Redesigning a nanobody against flagellar hook protein FlgE

The target is the bacterial flagellar hook protein FlgE.

Target sequence: MNSFSTALEVTSDNVANTGTTAFKSNAARFGDMVSSYYNTQSKDTDRRGAGSVALGVATDFAQGSFSTTTSWSDMAINGQGYFAVAKISLDDSGAATVNGQTFYTRDGSFHVDKSGYLVNYQGYAVLGADGQPIRVEATPNSPSHTNFYVDNKGQIWGYPTDTTLSTDPEMIGNPVKIVIFPNEGGLIRKGGNLYSVGPESKSPIDVTNNETLRGDIAGYTLEGSNVDLAKEMVNMIIYQASYNANSKSITTARDMLDTTINLVR

Starting nanobody, numbered sequentially along the chain: QVQLVESGGGLVQAGGSLRLSCAASGSISSDNFMGWYRQAPGKQRELVATIFSPPPIRYADSVKGRFTISRDNAKNTVYLQMNSLKPEDTAVYYCRHIERVGGKVRKYWGQGTQVTVSS

The two are predicted to dock like this:
Amino acid sequence: MNSFSTALEVTSDNVANTGTTAFKSNAARFGDMVSSYYNTQSKDTDRRGAGSVALGVATDFAQGSFSTTTSWSDMAINGQGYFAVAKISLDDSGAATVNGQTFYTRDGSFHVDKSGYLVNYQGYAVLGADGQPIRVEATPNSPSHTNFYVDNKGQIWGYPTDTTLSTDPEMIGNPVKIVIFPNEGGLIRKGGNLYSVGPESKSPIDVTNNETLRGDIAGYTLEGSNVDLAKEMVNMIIYQASYNANSKSITTARDMLDTTINLVR
Amino acid sequence: QVQLVESGGGLVQAGGSLRLSCAASGSISSDNFMGWYRQAPGKQRELVATIFSPPPIRYADSVKGRFTISRDNAKNTVYLQMNSLKPEDTAVYYCRHIERVGGKVRKYWGQGTQVTVSS
């Protein structure tokens, strides 16, 4: 009973997040414990109780589809890699320092905050190749650049607003930091679209400057969920039917026992 | 170091066409900035067209629909096809390259090629 309940919750969460940027679907695993009980099958009651236990939830890190947006700061990685984001503290001048744990994400829904930093919706700053927050605009009240573009290496470009000095596009900060993990399955989900390093994921490998390993970055683009809605709906139907069948079987067995006891009296 | 060599300039009648080439010596990344600028006598240098690879491509308003920038990454060459030339297009045309090497920004100009459009 509990394993099918867990599977239904996982499938429901996947369906609910079909429209969530860069969401990675989960699947309930009915693992070795269930298999071990079946191999020893010495008692039907023990088998039924044990056979319903879900052993864990695993994340499918497959890449989702891309959609074009109207914001230059919406980014997607085509291929391997994760953006690095971190909480920042601002000083009185608006300069930022990293003051917390680094999180990793495929969700490139970024924007420029009031201090000029590239951040996600939670206010976590996107880190550059130097491990520092990327500041797109040091003077937000008098913007120095416009017409921004992100190249496929993750380098932000902007054109000067004052063309009397220069008409060259300028590189804004360092390229967006991109990392990969030896074992993605070891990443710890930290709320929606953020991941942290776990014991089994091993240390992130910085691939920002490795064009062979790093995926290409695209601005004006977001990665969609990798949820296969048709598959999730089929699984939901299967899990609901399995849950209902087990419940009816238990109820029927108790009713038959009660009826037998009453007949014997 | 990157060296930029422009070619294809010359004298042409109004309404004519020219194709400028900018060949880069040395290794350049396909995602670096390449562009064409021009400087008419007595005027400041102005942007004409820019290209990244992959796009975007940008053109100055004065040349939209008449000029086309393109790039051959295998030859490390950027082209500017100039059609429907006007006398006001007369200028020295410069190739521009901007790249990041070892964390430092490097900016390069070519020597320039003269384009003269006679009325």

Every structure and every verdict on binding here comes from computation rather than experiment.

Should P56Q/R58I/G102S go into the affinity-maturation round? Yes; it is predicted to boost binding. In the binder's CDR2, Pro56 rests against target Tyr149. Gln56 keeps that contact and adds hydrogen bonds to target Tyr220 and the Phe148 backbone, which a proline side chain cannot make. Ile58 lies against target Tyr159, as arginine did, and also reaches Asn147. Position 102 in CDR3 has no lasting contact either way.

Elsewhere, binder Lys107 gains a salt bridge to target Asp168, while binder Pro54 and Pro55 lose backbone hydrogen bonds to Tyr149. The broader CDR2 footprint may explain the gain, though no replacement is isolated. All three carry forward into the incumbent, the best design so far.

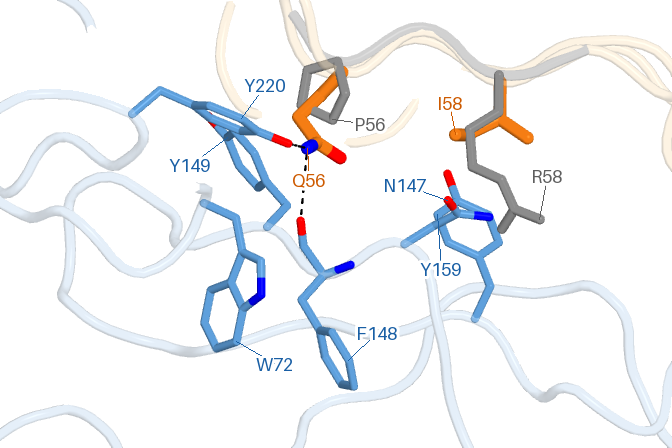
P56Q/R58I near target Phe148, Tyr149, Tyr159 and Tyr220, with the old binder laid onto the new pose, old side chains gray, new ones orange and target residues blue. In every panel, a dashed line is a polar contact in that particular model; the text follows the consensus of the predictions, so the two can differ.

Does S53P/V105A weaken binding? Yes, the prediction is that it does. Position 53 in CDR2 only grazes the target as either residue. In CDR3, trimming Val105 to alanine trades contact with target Met171 for Trp157. Binder Phe52 also loses its hold on target Tyr159 and Pro169, suggesting that a rigid proline next door may disturb the loop. The incumbent stays.

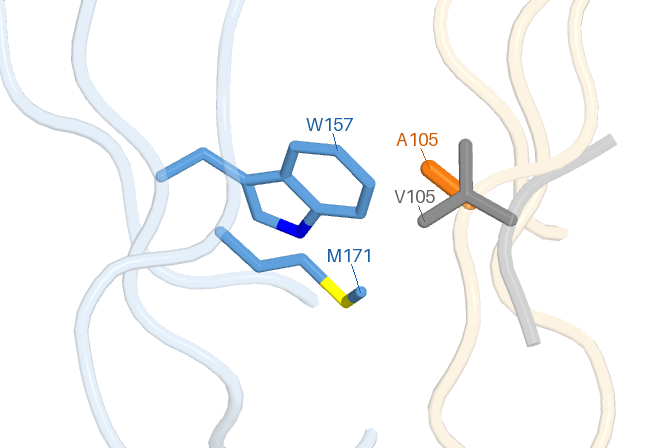
V105A beside target Trp157 and Met171.

Does D31E/F52Y/V105A compromise recognition of the target? Yes, modelled recognition suffers, and the variant is dropped. In CDR1, Glu31 gives up aspartate's hydrogen bond to target Tyr149 and forms a salt bridge with Lys153, but sits near the like-charged Asp151. Binder Phe52 touches target Tyr149, Trp157, Tyr159 and Pro169, whereas Tyr52 meets only Tyr149 and Asp151. Its hydroxyl may fit this largely aromatic patch poorly, although Ala105, again exchanging target Met171 for Trp157, could share the blame.

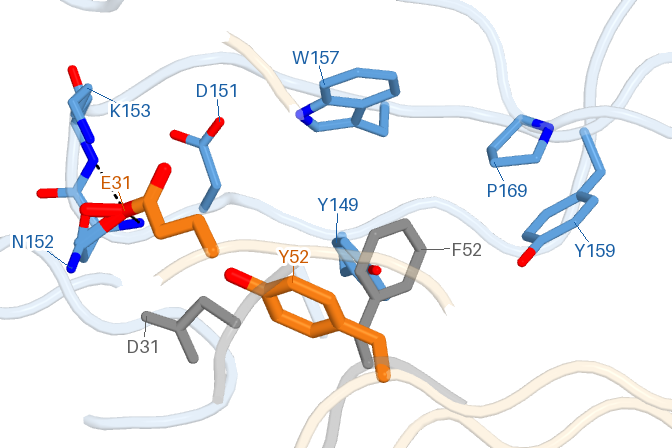
F52Y and D31E with target Tyr149, Asp151, Lys153, Trp157 and Tyr159.

Does the F33R/P55L/R100M variant retain less affinity than the incumbent? Yes, it is predicted to retain less, and is set aside. Phe33 in CDR1 lies against target Tyr159 and Pro169; arginine instead hydrogen-bonds to Tyr159 and leans on Tyr149. Binder position 55 moves from target Tyr220 to Thr68, and position 100 from Met171 to Gln155 and Trp157. Binder Phe52 also loses Tyr159 and Pro169, so poorer nonpolar coverage of that target patch is a plausible cause.

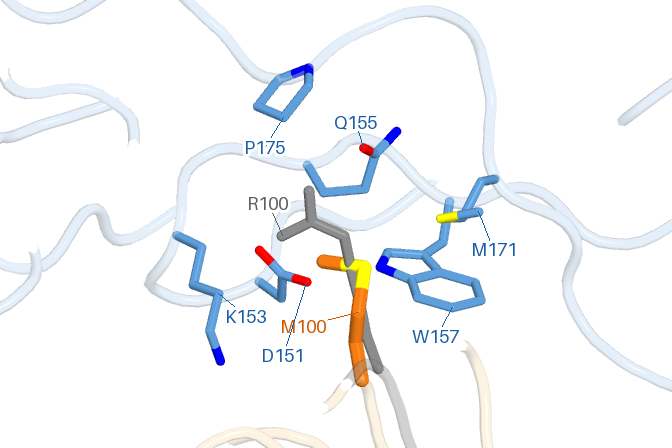
R100M among target Gln155, Trp157 and Met171.

Should S30I/F52M be taken into affinity maturation? No; it seems to undermine predicted binding severely. Binder position 30 makes no persistent contact before or after. Met52 keeps target Tyr149 and Tyr159 but lets go of Trp157 and Pro169. A flexible chain probably covers this surface less well than a flat ring, though the trial does not separate the two replacements.

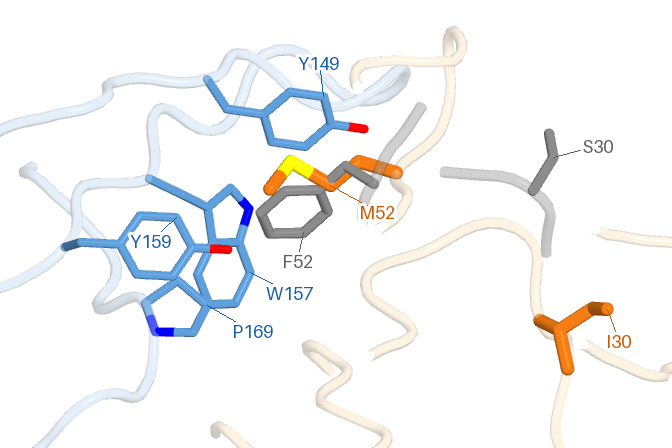
F52M and S30I, with target Tyr149, Trp157, Tyr159 and Pro169.

Does S53P/R100L weaken binding? Yes, computed binding falls sharply, so the incumbent stands. There, binder Ser53 brushes target Tyr149 and binder Arg100 rests on Met171. The variant cannot be placed reliably on the target, so contacts cannot explain the loss.

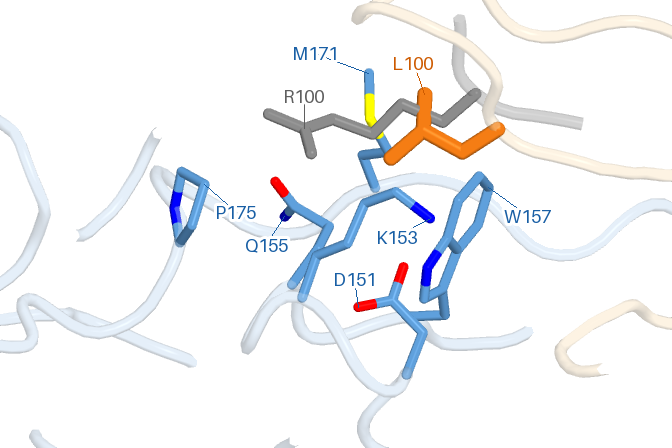
R100L with target Lys153, Gln155, Trp157 and Met171.

Does S53A/G103V/K107S compromise recognition? Yes, predicted recognition is badly compromised, and nothing is kept. Binder Ser53 and Gly103 only skim target Tyr149 and Met171, respectively, while Lys107 pairs with target Asp168. Serine cannot supply that salt bridge, and valine may restrict CDR3 where glycine lets it bend. Both ideas are conjecture, because the variant's binding geometry is uncertain.

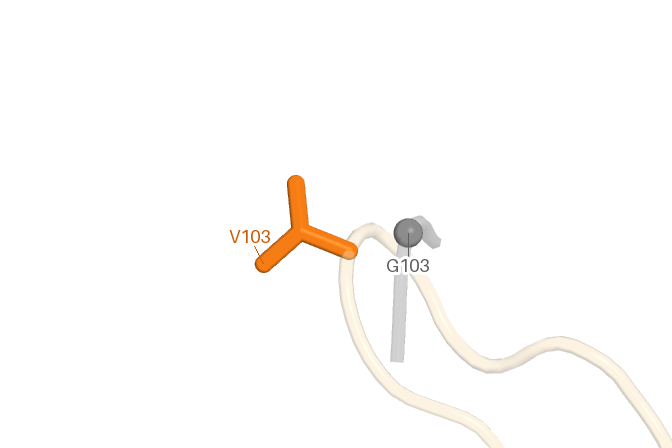
G103V with the variant laid onto the incumbent's pose and no target residue near enough to draw.

Does the S53D/R100I/K107A variant hold less affinity than the incumbent? Yes, far less is expected, and it too is discarded. The binder loses the positive side chains that meet target Met171 and Asp168, and gains a negative one beside Tyr149. That shift could be unwelcome at a site containing Asp151 and Asp168, but there is no dependable model of the complex to confirm it.

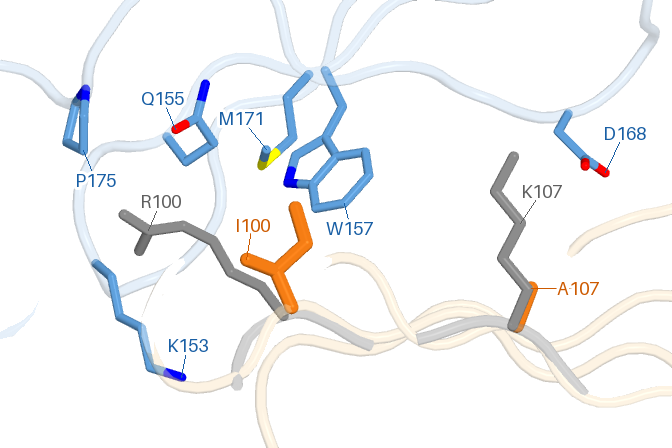
R100I and K107A laid onto the incumbent's pose, with target Trp157, Asp168 and Met171.

Should F52M/S53P advance to the maturation round? No; it appears to cut modelled binding steeply. Of the target residues that binder Phe52 touches, methionine keeps only Tyr149. Pro53 loses serine's faint contact, and binder Asp31 ends up near the like charge of target Asp151. A second large loss with Met52 supports the inference that a ring matters here.

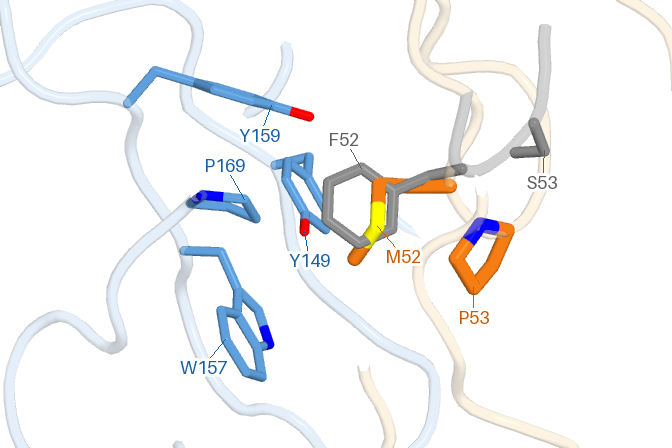
F52M/S53P with target Tyr149, Trp157, Tyr159 and Pro169.

Does T50E/S53Y weaken binding? Yes, by a wide margin in the prediction, leaving the incumbent unchanged. Thr50 in CDR2 both touches and hydrogen-bonds to target Tyr159, and binder Ser53 sits at the edge of Tyr149. A longer, charged glutamate and a bulky tyrosine might crowd this region, although the variant yields no trustworthy arrangement to inspect.

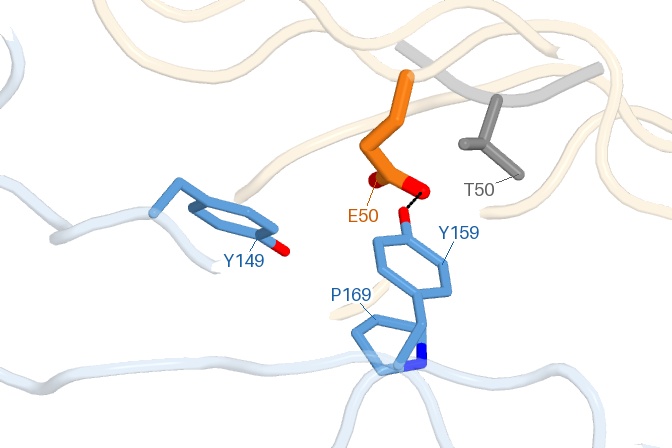
T50E near target Tyr149, Tyr159 and Pro169.

Does D31K/F52W compromise recognition of the target? No, predicted recognition improves. Binder Trp52 lies against target Tyr149, Trp157 and Pro169, as phenylalanine did, and now hydrogen-bonds to Tyr159. The backbones of binder Ser53 and Pro54 also gain hydrogen bonds to Tyr149. Lys31, by contrast, abandons aspartate's contacts with target Tyr149 and Asn152. Tryptophan, a broad ring with its own hydrogen-bond donor, therefore looks the likelier contributor, though it is not tested alone. Both replacements enter the incumbent.

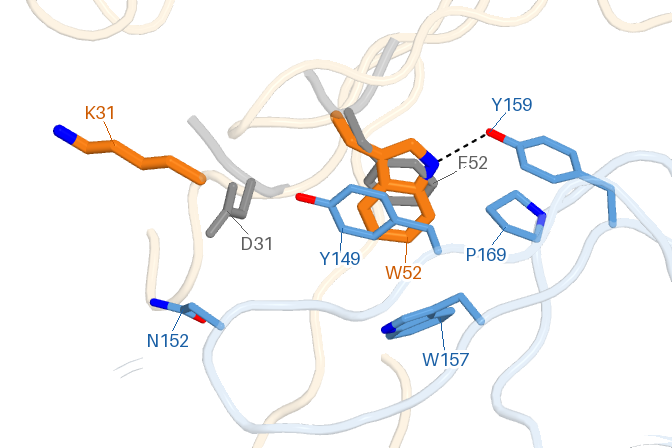
F52W and D31K with target Tyr149, Asn152, Trp157, Tyr159 and Pro169.

Does the K31D/P54K/R100L variant retain less affinity than this incumbent? No, it is computed to hold more. Where binder Lys31 was disengaged, the restored aspartate hydrogen-bonds to target Tyr149 and the Asn152 backbone and touches Asp151. Its neighbours Ser29 and Ser30 gain hydrogen bonds to target Lys153 and Asn152. Binder Lys54 keeps proline's backbone bond to Tyr149 and also nestles against that residue, although Ser53 loses its bond.

Binder Leu100 preserves arginine's contacts with target Lys153, Gln155 and Met171 and adds a backbone hydrogen bond to Lys153. A neutral side chain may sit more comfortably by that lysine, yet R100L fared badly alongside S53P, so any benefit seems to depend on context. All three replacements carry forward.

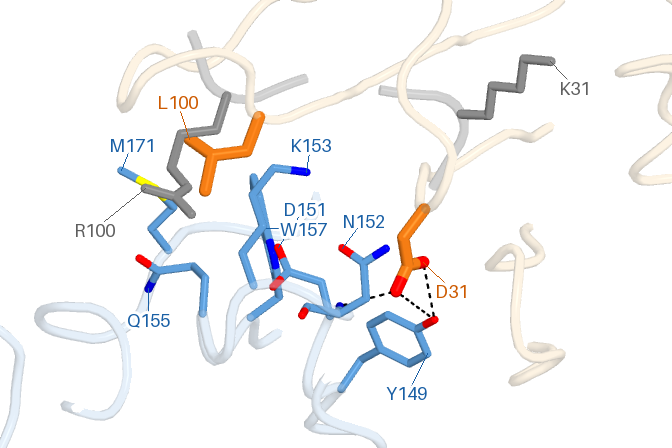
R100L and K31D with target Tyr149, Asn152, Lys153, Gln155 and Met171.

Should W52M/K54Y/V105P go into affinity maturation? No; it is expected to undermine binding greatly. It removes the binder's tryptophan from the aromatic patch, changes Lys54 beside target Tyr149, and puts proline where Val105 meets target Trp157 and Met171. The result fits the earlier Met52 losses, but the variant's placement is too uncertain to assign a cause.

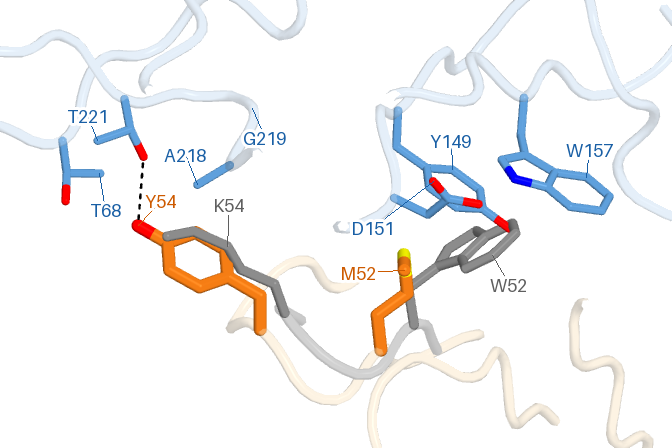
W52M and K54Y with target Tyr149, Asp151, Trp157 and Ala218.

Does S29D/D31W weaken binding? Yes, modelled binding is weaker, and the incumbent remains. Binder Asp29 turns serine's hydrogen bond with target Lys153 into a salt bridge, but Trp31 loses aspartate's contacts with target Tyr149, Asp151 and Asn152. Binder Ser53 and Leu100 pick up contacts with Tyr149 and Trp157, apparently too little to compensate. Since Lys31 was also disengaged in an improved design, lost contacts at this position may be only part of the explanation.

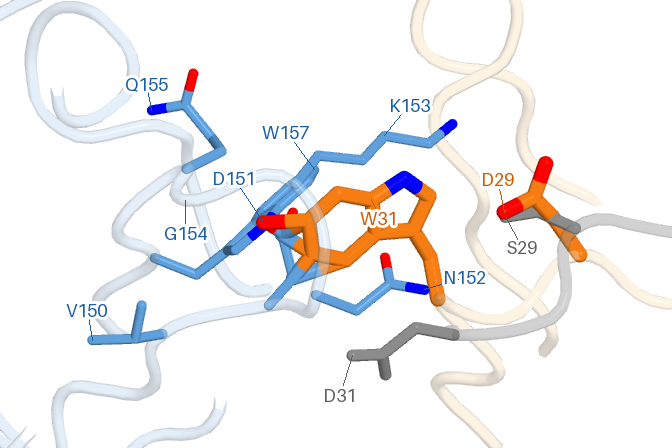
D31W and S29D near target Asp151, Asn152 and Lys153.

The best design overall comes from the K31D/P54K/R100L trial and differs from the start by F52W/P54K/P56Q/R58I/R100L/G102S. Its predicted binding is far better than the starting nanobody's, and its interface is modelled with confidence.

Final sequence: QVQLVESGGGLVQAGGSLRLSCAASGSISSDNFMGWYRQAPGKQRELVATIWSKPQIIYADSVKGRFTISRDNAKNTVYLQMNSLKPEDTAVYYCRHIELVSGKVRKYWGQGTQVTVSS

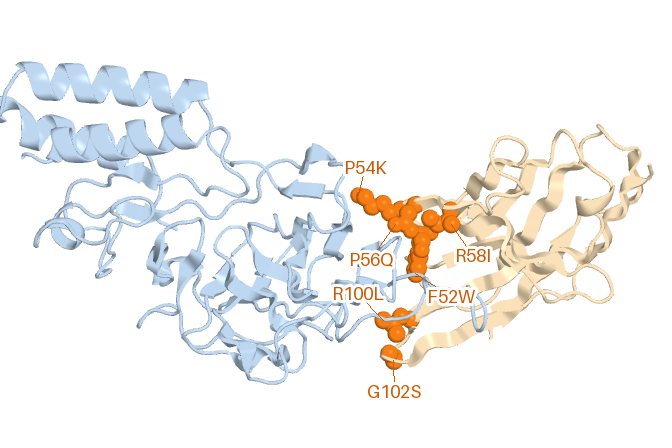
The whole final complex, with the target pale blue, the binder pale orange and side chains that differ from the start as orange spheres.

The predictions favor a binder that covers FlgE's Tyr149, Trp157, Tyr159 and Pro169 with rings and nonpolar side chains. Tryptophan at binder position 52 is central, supported by Phe33, Leu47, Ile58, Ile98 and Val105, with Leu100 against target Met171. Around this core they favor hydrogen-bonding partners: Ser29, Ser30 and Asp31 facing target Tyr149, Asn152 and Lys153, Thr50 facing Tyr159, and Gln56 reaching the Phe148 backbone. Lys54 bonds to target Tyr149 through its backbone. Target Asp168 is met by the binder's positive Arg96 and Lys107, together with framework Tyr37.

The predictions disfavor methionine or tyrosine at binder position 52, replacing Ser53 despite its light contact, alanine or proline at 105, and removing the charge at 107. Each of these appears only alongside other replacements, so they are patterns to be wary of rather than individually established effects.